The target is the Phage Tail Collar domain protein from Azospirillum lipoferum.

Target sequence: MMEYLISDIILLACSYVPESFLPCDGSIVPIAQYQALYSLIGTQYGGDGRTTFGLPNLKGKEPLPTLHYVICYNGYYPPRPA

Starting nanobody, numbered sequentially along the chain: QVQLQESGGGLVQAGGSLRLSCTASGRTFSLAAMGWFRQAPGKEREFVATVFWDGIYTDYADSVKGRFTISRDNAKNTVYLQMNSLKPEDTAVYYCAAAERVTNLRNAEYDYWGQGTQVTVSS

This is the structural model for those sequences.
């Protein structure tokens, strides 16, 4: 069984963004919809930290132009330090 | 994995207050959300309130907004439901629930459940 951590960034060759992932395209997204991801990455990639936050922007940084990076927003929550 | 134990239920007159507690044990550091659901006789279990692990993000059913307050004490692995201005329609078994997987509180997968505690509000 394959399990992703919320905030995992993976590189894909397929042409679509799989369920549970968002494109790493620098989008500004609602905190209310992605609370778990926000708790891990904060506003270091943009957003106002009140209602929105930003995703990493990795467009143009792929090893090949047909690949794309995606970030997990729904998966196993990384355990907090004890 | 995770065990949940509710307490604080009982009989109360309409307009009164109760405070429910739920203590988690086991792999509690992996829990992202905890909350409360309730089930009245002959009805489906319904959402009441949940809170993210940070204690800040909360969500409430419309029927309890302004009357119920959820809070979380991570040091004690405990979630609380302060229920004020109770009505006979709040009579139900209240279940504590917890999730390791959460996108947001509305889409959380609540895989862990307590045994339930009865709350009865008399008129």
């Amino acid at each position: 069984m394959m399990e992703y951590l919320i905030s995992d960034i993976i590189l894909l060759a397929c042409s679509y963004v799989p369920e549970s992932f968002l494109p790493c395209d620098g989008s500004i997204v609602p905190i209310a919809q992605y609370q778990a991801l926000y708790s891990l990455i904060g506003t270091q990639y943009g957003g106002d930290g009140r209602t929105t936050f930003g995703l990493p922007n990795l467009k143009g940084k792929e090893p090949l132009p047909t690949l794309h990076y995606v970030i997990c927003y729904n998966g196993y929550y990384p355990p907090r330090p004890a | 994995q995770v065990q949940l134990q509710e307490s604080g239920g009982g009989l109360v007159q309409a307009g009164g207050s109760l405070r429910l507690s739920c203590t988690a044990s086991g792999r509690t550091f992996s829990l992202a959300a905890m909350g409360w659901f309730r089930q009245a006789p002959g009805k489906e279990r319904e959402f009441v309130a949940t809170v993210f692990w940070d204690g800040i993000y909360t969500d409430y059913a419309d029927s309890v907004k302004g009357r119920f307050t959820i809070s979380r004490d991570n040091a004690k692995n405990t979630v609380y439901l302060q229920m004020n201005s109770l009505k006979p329609e709040d009579t139900a078994v209240y279940y504590c629930a917890a999730a390791e997987r959460v996108t947001n509180l509305r889409n959380a997968e609540y895989d862990y459940w307590g045994q339930g505690t009865q709350v009865t509000v008399s008129s």

Nothing here is measured experimentally: all structures and binding effects are computed predictions.

## Design 1

Is any binding benefit predicted from the binder substitutions F29->S and L105->P? None: the pair is a liability. In the starting design, CDR1's F29 rests on target P79 and CDR3's L105 hydrogen-bonds through its backbone to target Q35. Proline lacks a backbone NH, which may matter, but the variant has no reliable pose to inspect.

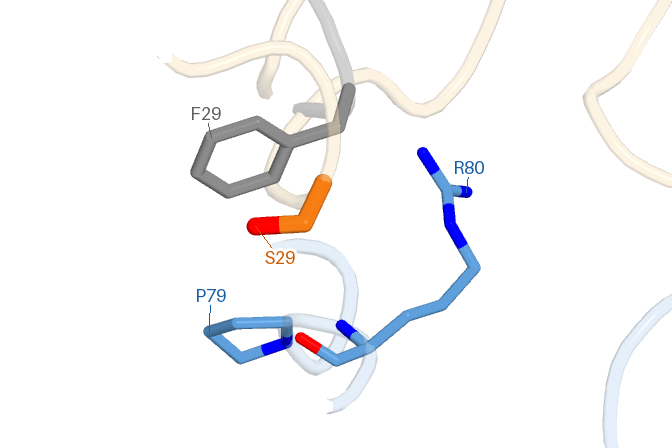
F29->S near target P79 and R80, with the old side chain gray, the new orange and the target blue. Only one of the repeated predictions is pictured each time, with dashes for its possible hydrogen bonds; some don't hold up in repeat predictions, and the text doesn't count them.

## Design 2

If CDR3 carried R101->S and L105->P, would predicted binding strengthen? No, it would weaken. R101 lies against target G75, which a short serine may not reach. The variant cannot be placed confidently, and the recurring proline is also a suspect.

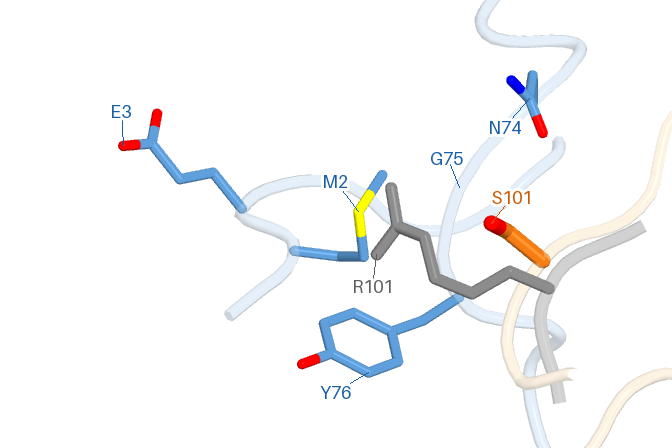
R101->S near target E3 and G75.

## Design 3

What do R27->I and L105->T do to complex formation? It is predicted to be disfavoured, with no dependable pose. CDR1's R27 has no lasting target contact. Threonine keeps the backbone NH at 105, but its branching might distort the loop beside target Q35.

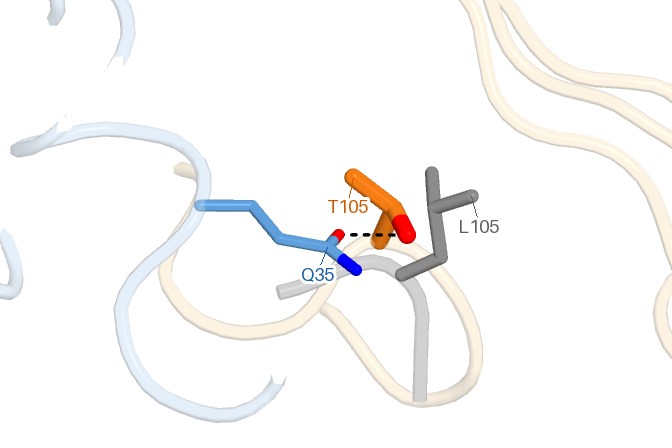
L105->T near target Q35.

## Design 4

Do W53->L and E100->F bring a predicted benefit? No, they hurt, leaving the pose uncertain. CDR2's W53 hydrogen-bonds to target Y77 and packs against it and R80; leucine has neither the broad ring nor its NH. CDR3's E100 only grazes target G75 through Y77.

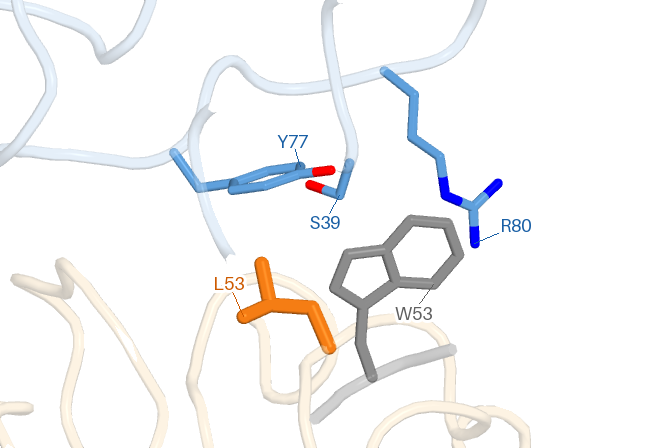
W53->L near target Y77 and R80.

## Design 5

Would Y57->W with E100->D tighten modelled binding? No, it would loosen. CDR2's Y57 leans on I31 in a target helix, where tryptophan may be too bulky. Without a trustworthy pose, its effect cannot be separated from shortening E100.

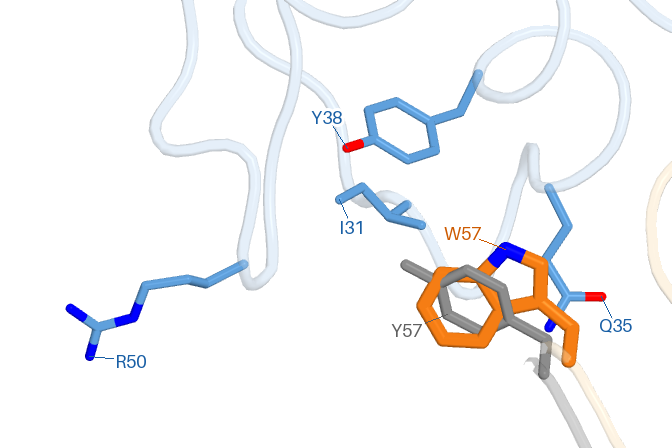
Y57->W near target I31, Q35 and Y38.

## Design 6

How does complex formation respond to F29->S with D54->T? It is predicted to be favoured, and this design becomes the incumbent. S29 gives up phenylalanine's contact with target P79 but settles against target R80, adding a backbone-to-backbone hydrogen bond. Binder T28 also bonds to R80, while binder T103 leaves target Y34.

A small residue plausibly lets CDR1 approach more closely, which casts suspicion on the proline in design 1. Neither D54 nor T54 in CDR2 makes steady contact here, but the credit belongs to the pair.

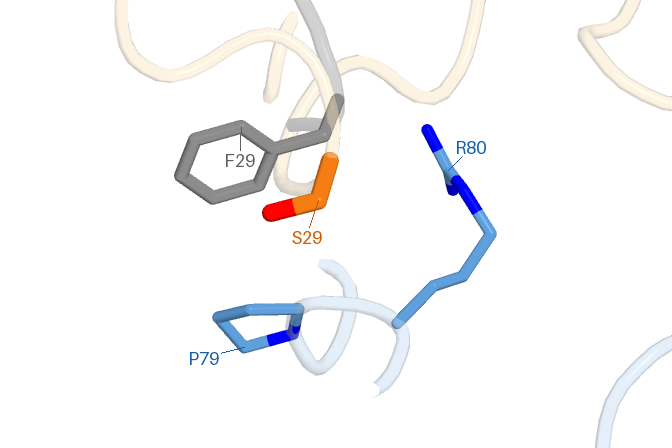
F29->S near target P79 and R80.

## Design 7

Is a benefit expected from S29->T and Y57->D? No, they are a liability. D57 hydrogen-bonds to target Q35 and touches Y38, but loses the ring's contact with target I31. T29 keeps the backbone pairing with target R80, yet binder T28 and L31 lose their bonds to it. New contacts from binder W53 to target P78, P79 and P81 apparently do not compensate.

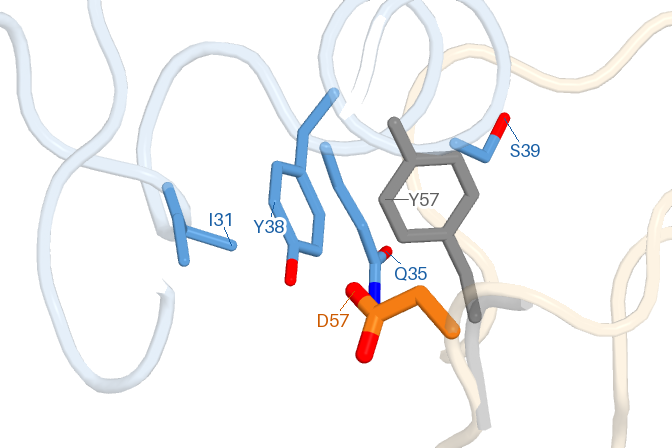
Y57->D near target I31, Q35 and Y38, with the old binder laid onto the new pose.

## Design 8

With A32->Y and W53->Q, would the binder be predicted to hold more tightly? No, much less tightly, and no clear pose emerges. CDR1's A32 sits against target Y77, perhaps leaving no room for a ring, while glutamine removes the aromatic face W53 offers target R80.

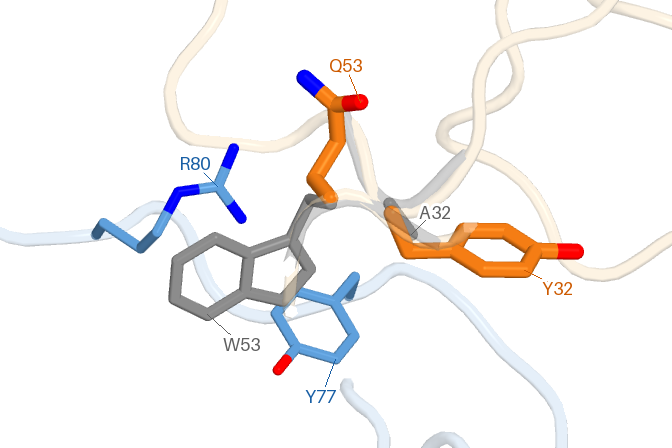
A32->Y and W53->Q near target Y77 and R80, with the variant laid onto the earlier pose.

## Design 9

What is the forecast for the complex with F52->P and T103->N? Its formation is strongly disfavoured, with no credible pose. CDR2's F52 spans target A36, S39 and Y77, and CDR3's T103 hydrogen-bonds to target A36 and N74. Proline removes the spanning ring and may bend the strand; asparagine may fit less neatly.

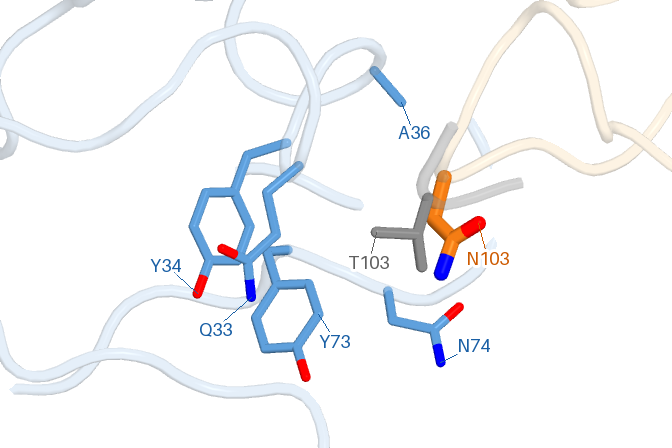
T103->N near target A36 and N74.

## Design 10

Is there any predicted gain from N104->S and N107->P in CDR3? None: the loss is large and the pose unresolved. Serine shortens a side chain resting on target Q35. N107 makes no steady contact, so any harm from proline may come through loop shape.

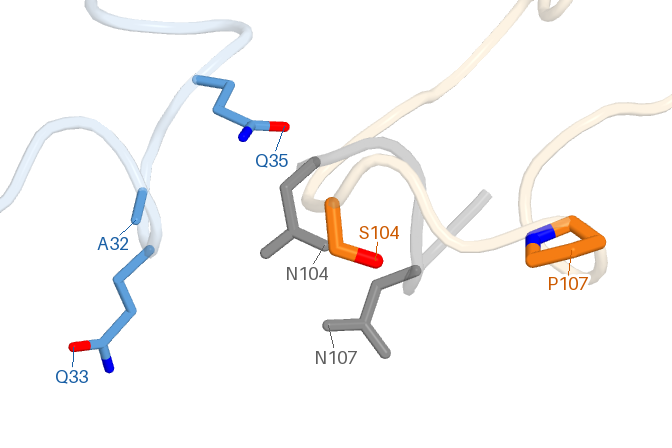
N104->S and N107->P near target A32, Q33 and Q35.

## Design 11

If CDR1 carried S30->R, would predicted binding strengthen? Yes, and this substitution joins the incumbent. Serine and arginine alike only brush target P79 and R80, so the contacts do not explain the gain.

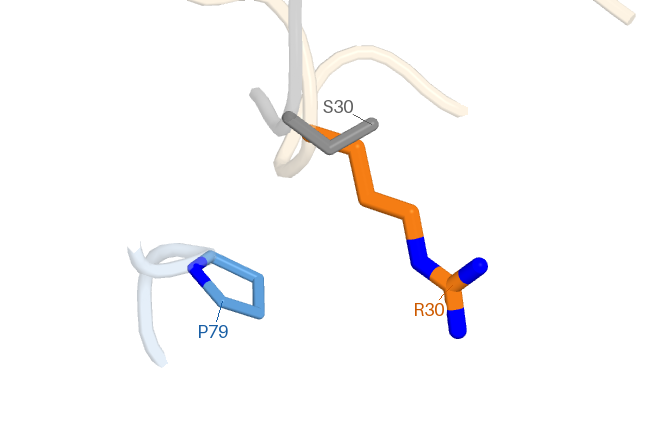
S30->R near target P79.

## Design 12

How does Y57->H affect complex formation? It is predicted to be strongly disfavoured. Histidine keeps tyrosine's contacts with target Q35 and Y38 but misses I31. Binder T54, which in the incumbent now bonds to target S39, loses that hold, and binder I56 leaves Y38. Binder W53 and T103 gain bonds to target Y77 and Q35, respectively, without rescuing the design. Tyrosine's longer ring system probably helps seat CDR2 along the helix.

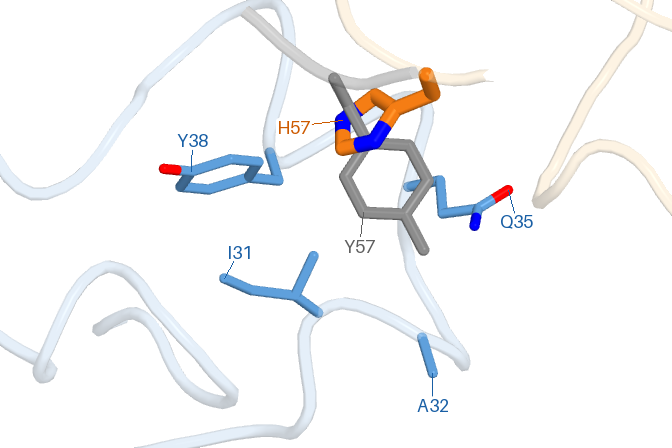
Y57->H near target I31, Q35 and Y38.

## Design 13

Does F52->I offer a predicted benefit? No, it is a major liability, with no convincing pose. F52 touches target Q35, A36, S39 and Y77. Isoleucine is also hydrophobic, so this lone substitution suggests that the ring's size and flat shape matter.

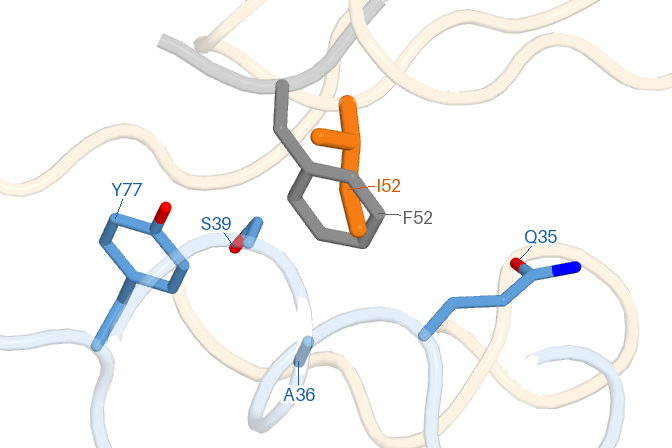
F52->I near target Q35, A36, S39 and Y77.

## Design 14

Would L31->W and A32->T in CDR1 strengthen computed binding? No, it would weaken sharply, and the pose becomes unreliable. L31 bonds to target R80 through its backbone, and A32 meets target Y77. Enlarging both may crowd this close approach.

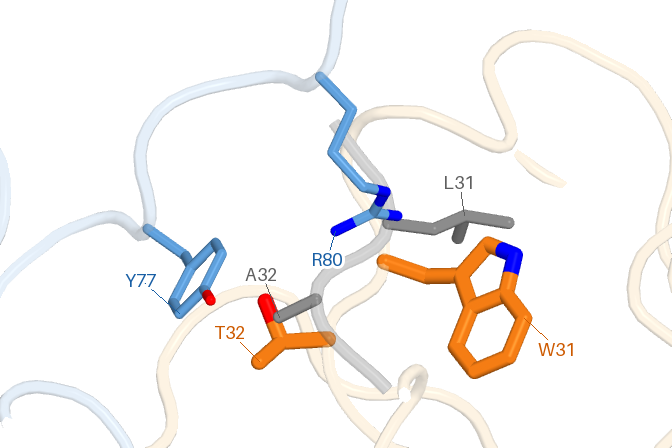
L31->W and A32->T near target Y77 and R80.

## Design 15

What happens to complex formation with S29->N and F52->H? It is predicted to be heavily disfavoured, without a firm pose. Asparagine may disturb S29's backbone pairing with target R80. Histidine offers a ring, but a smaller, more polar one than F52 places between target A36 and Y77.

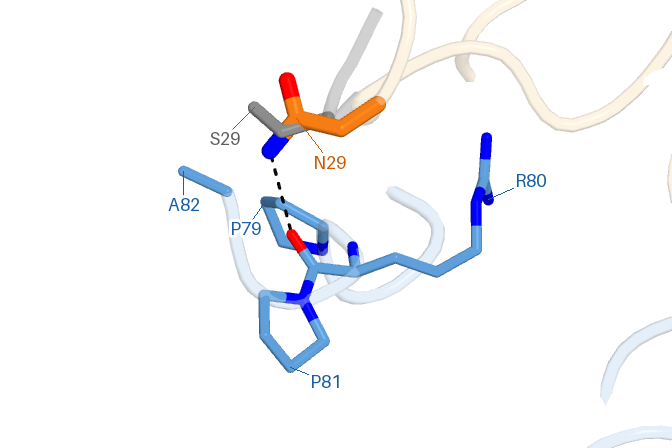
S29->N near target P79 and R80.

## Design 16

Is any benefit predicted from T103->S and N107->L in CDR3? Yes, and both pass into the incumbent. T103 packs against target N74, whereas S103 only skims target Q35, A36 and N74. Position 107 has no steady contact either way. The contacts give no explanation, and neither substitution is tested alone.

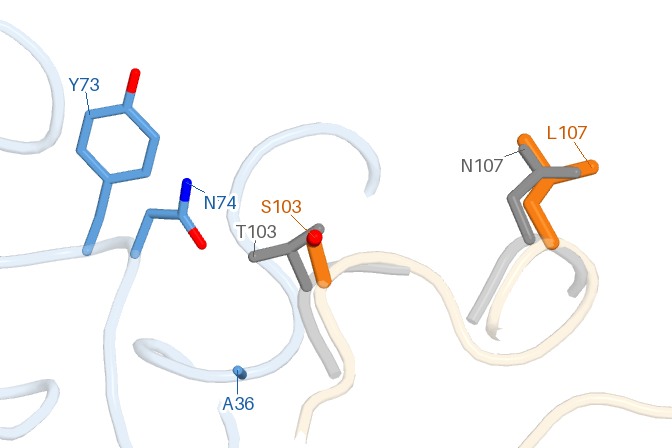
T103->S and N107->L near target A36, Y73 and N74.

## Design 17

If the binder carried T54->L and N104->Y, would predicted binding strengthen? No, it would fall steeply. L54 trades threonine's hydrogen bond to the target S39 backbone for contacts with target L40 and Y77. Y104 keeps target Q35 and adds a bond to Q33, while binder S103 bonds to target N74. Losing the small polar anchor at S39 may outweigh these additions.

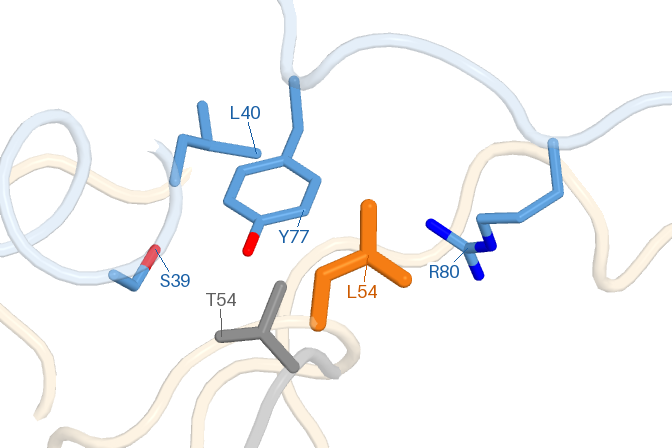
T54->L near target S39, L40 and Y77.

## Design 18

What do F52->L and N104->L mean for complex formation? It is predicted to be greatly disfavoured, with no secure pose. Leucine removes both the ring reaching from the target helix to Y77 and the amide beside target Q35. The result fits a preference for phenylalanine at 52, though either substitution could contribute.

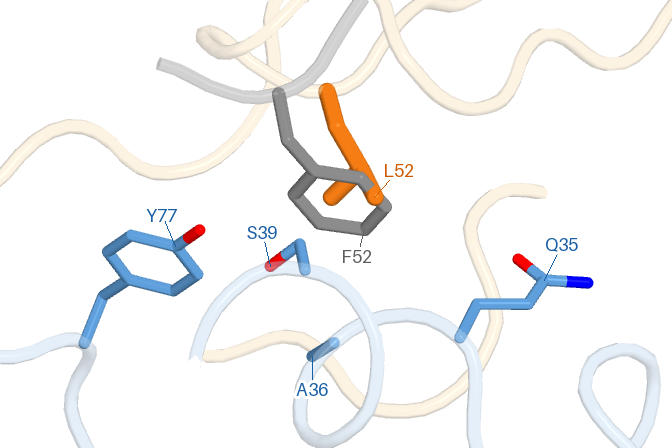
F52->L near target Q35, A36, S39 and Y77.

## Design 19

Do R101->L and N104->A bring any predicted benefit? None: they cost a great deal. In the incumbent, R101 forms a salt bridge with target E3 and touches G75; neutral leucine loses both and meets target Y76 instead. A104 contacts target Q33 in place of Q35, and binder Y57 gains a bond to Q35. The lost charge pair is a plausible cause.

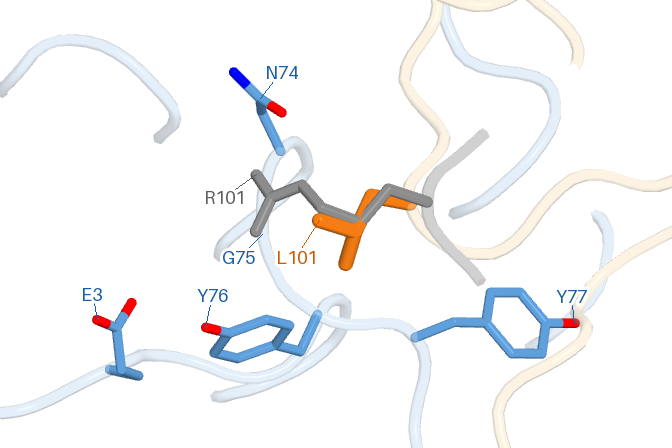
R101->L near target E3, G75 and Y76.

## What the target wants

The best design overall is design 16, carrying F29->S, S30->R, D54->T, T103->S and N107->L. Its predicted binding is far better than the starting design's, and its modelled interface is moderately confident.

Final sequence: QVQLQESGGGLVQAGGSLRLSCTASGRTSRLAAMGWFRQAPGKEREFVATVFWTGIYTDYADSVKGRFTISRDNAKNTVYLQMNSLKPEDTAVYYCAAAERVSNLRLAEYDYWGQGTQVTVSS

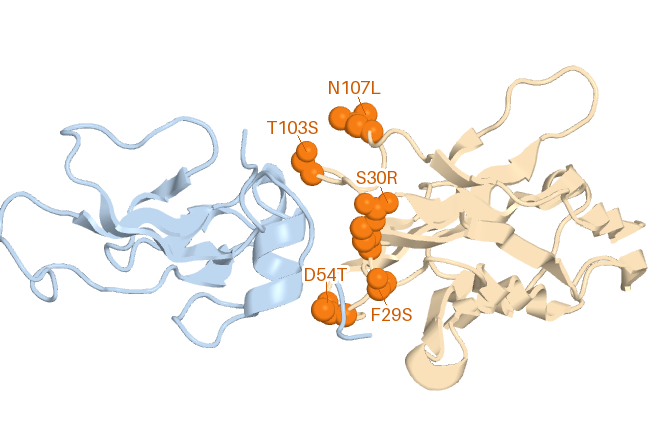
The final complex, with the target pale blue, the binder pale orange and side chains differing from the start as orange spheres.

At target R80, the predictions favour backbone hydrogen bonds from binder T28, S29 and L31, with small serine at 29 and the W53 ring alongside. Binder A32 suits the space beside target Y77. Along the target's I31 to S39 stretch, they favour phenylalanine at binder 52 and tyrosine at 57, the clearest preferences because substitutions at each are tested alone. Small, polar T54 bonds to target S39, supported by I56. In CDR3, positively charged R101 pairs with target E3, while N104 and the L105 backbone hold target Q35. Binder R30 helps, as does the S103 and L107 pair, for reasons the contacts leave open.

The predictions argue against replacing the rings at binder 52 and 57. More tentatively, since the evidence comes from paired substitutions, they discourage replacing W53 or N104, enlarging 29, 31, 32 or 54, removing the charge at 101, and putting proline into CDR3.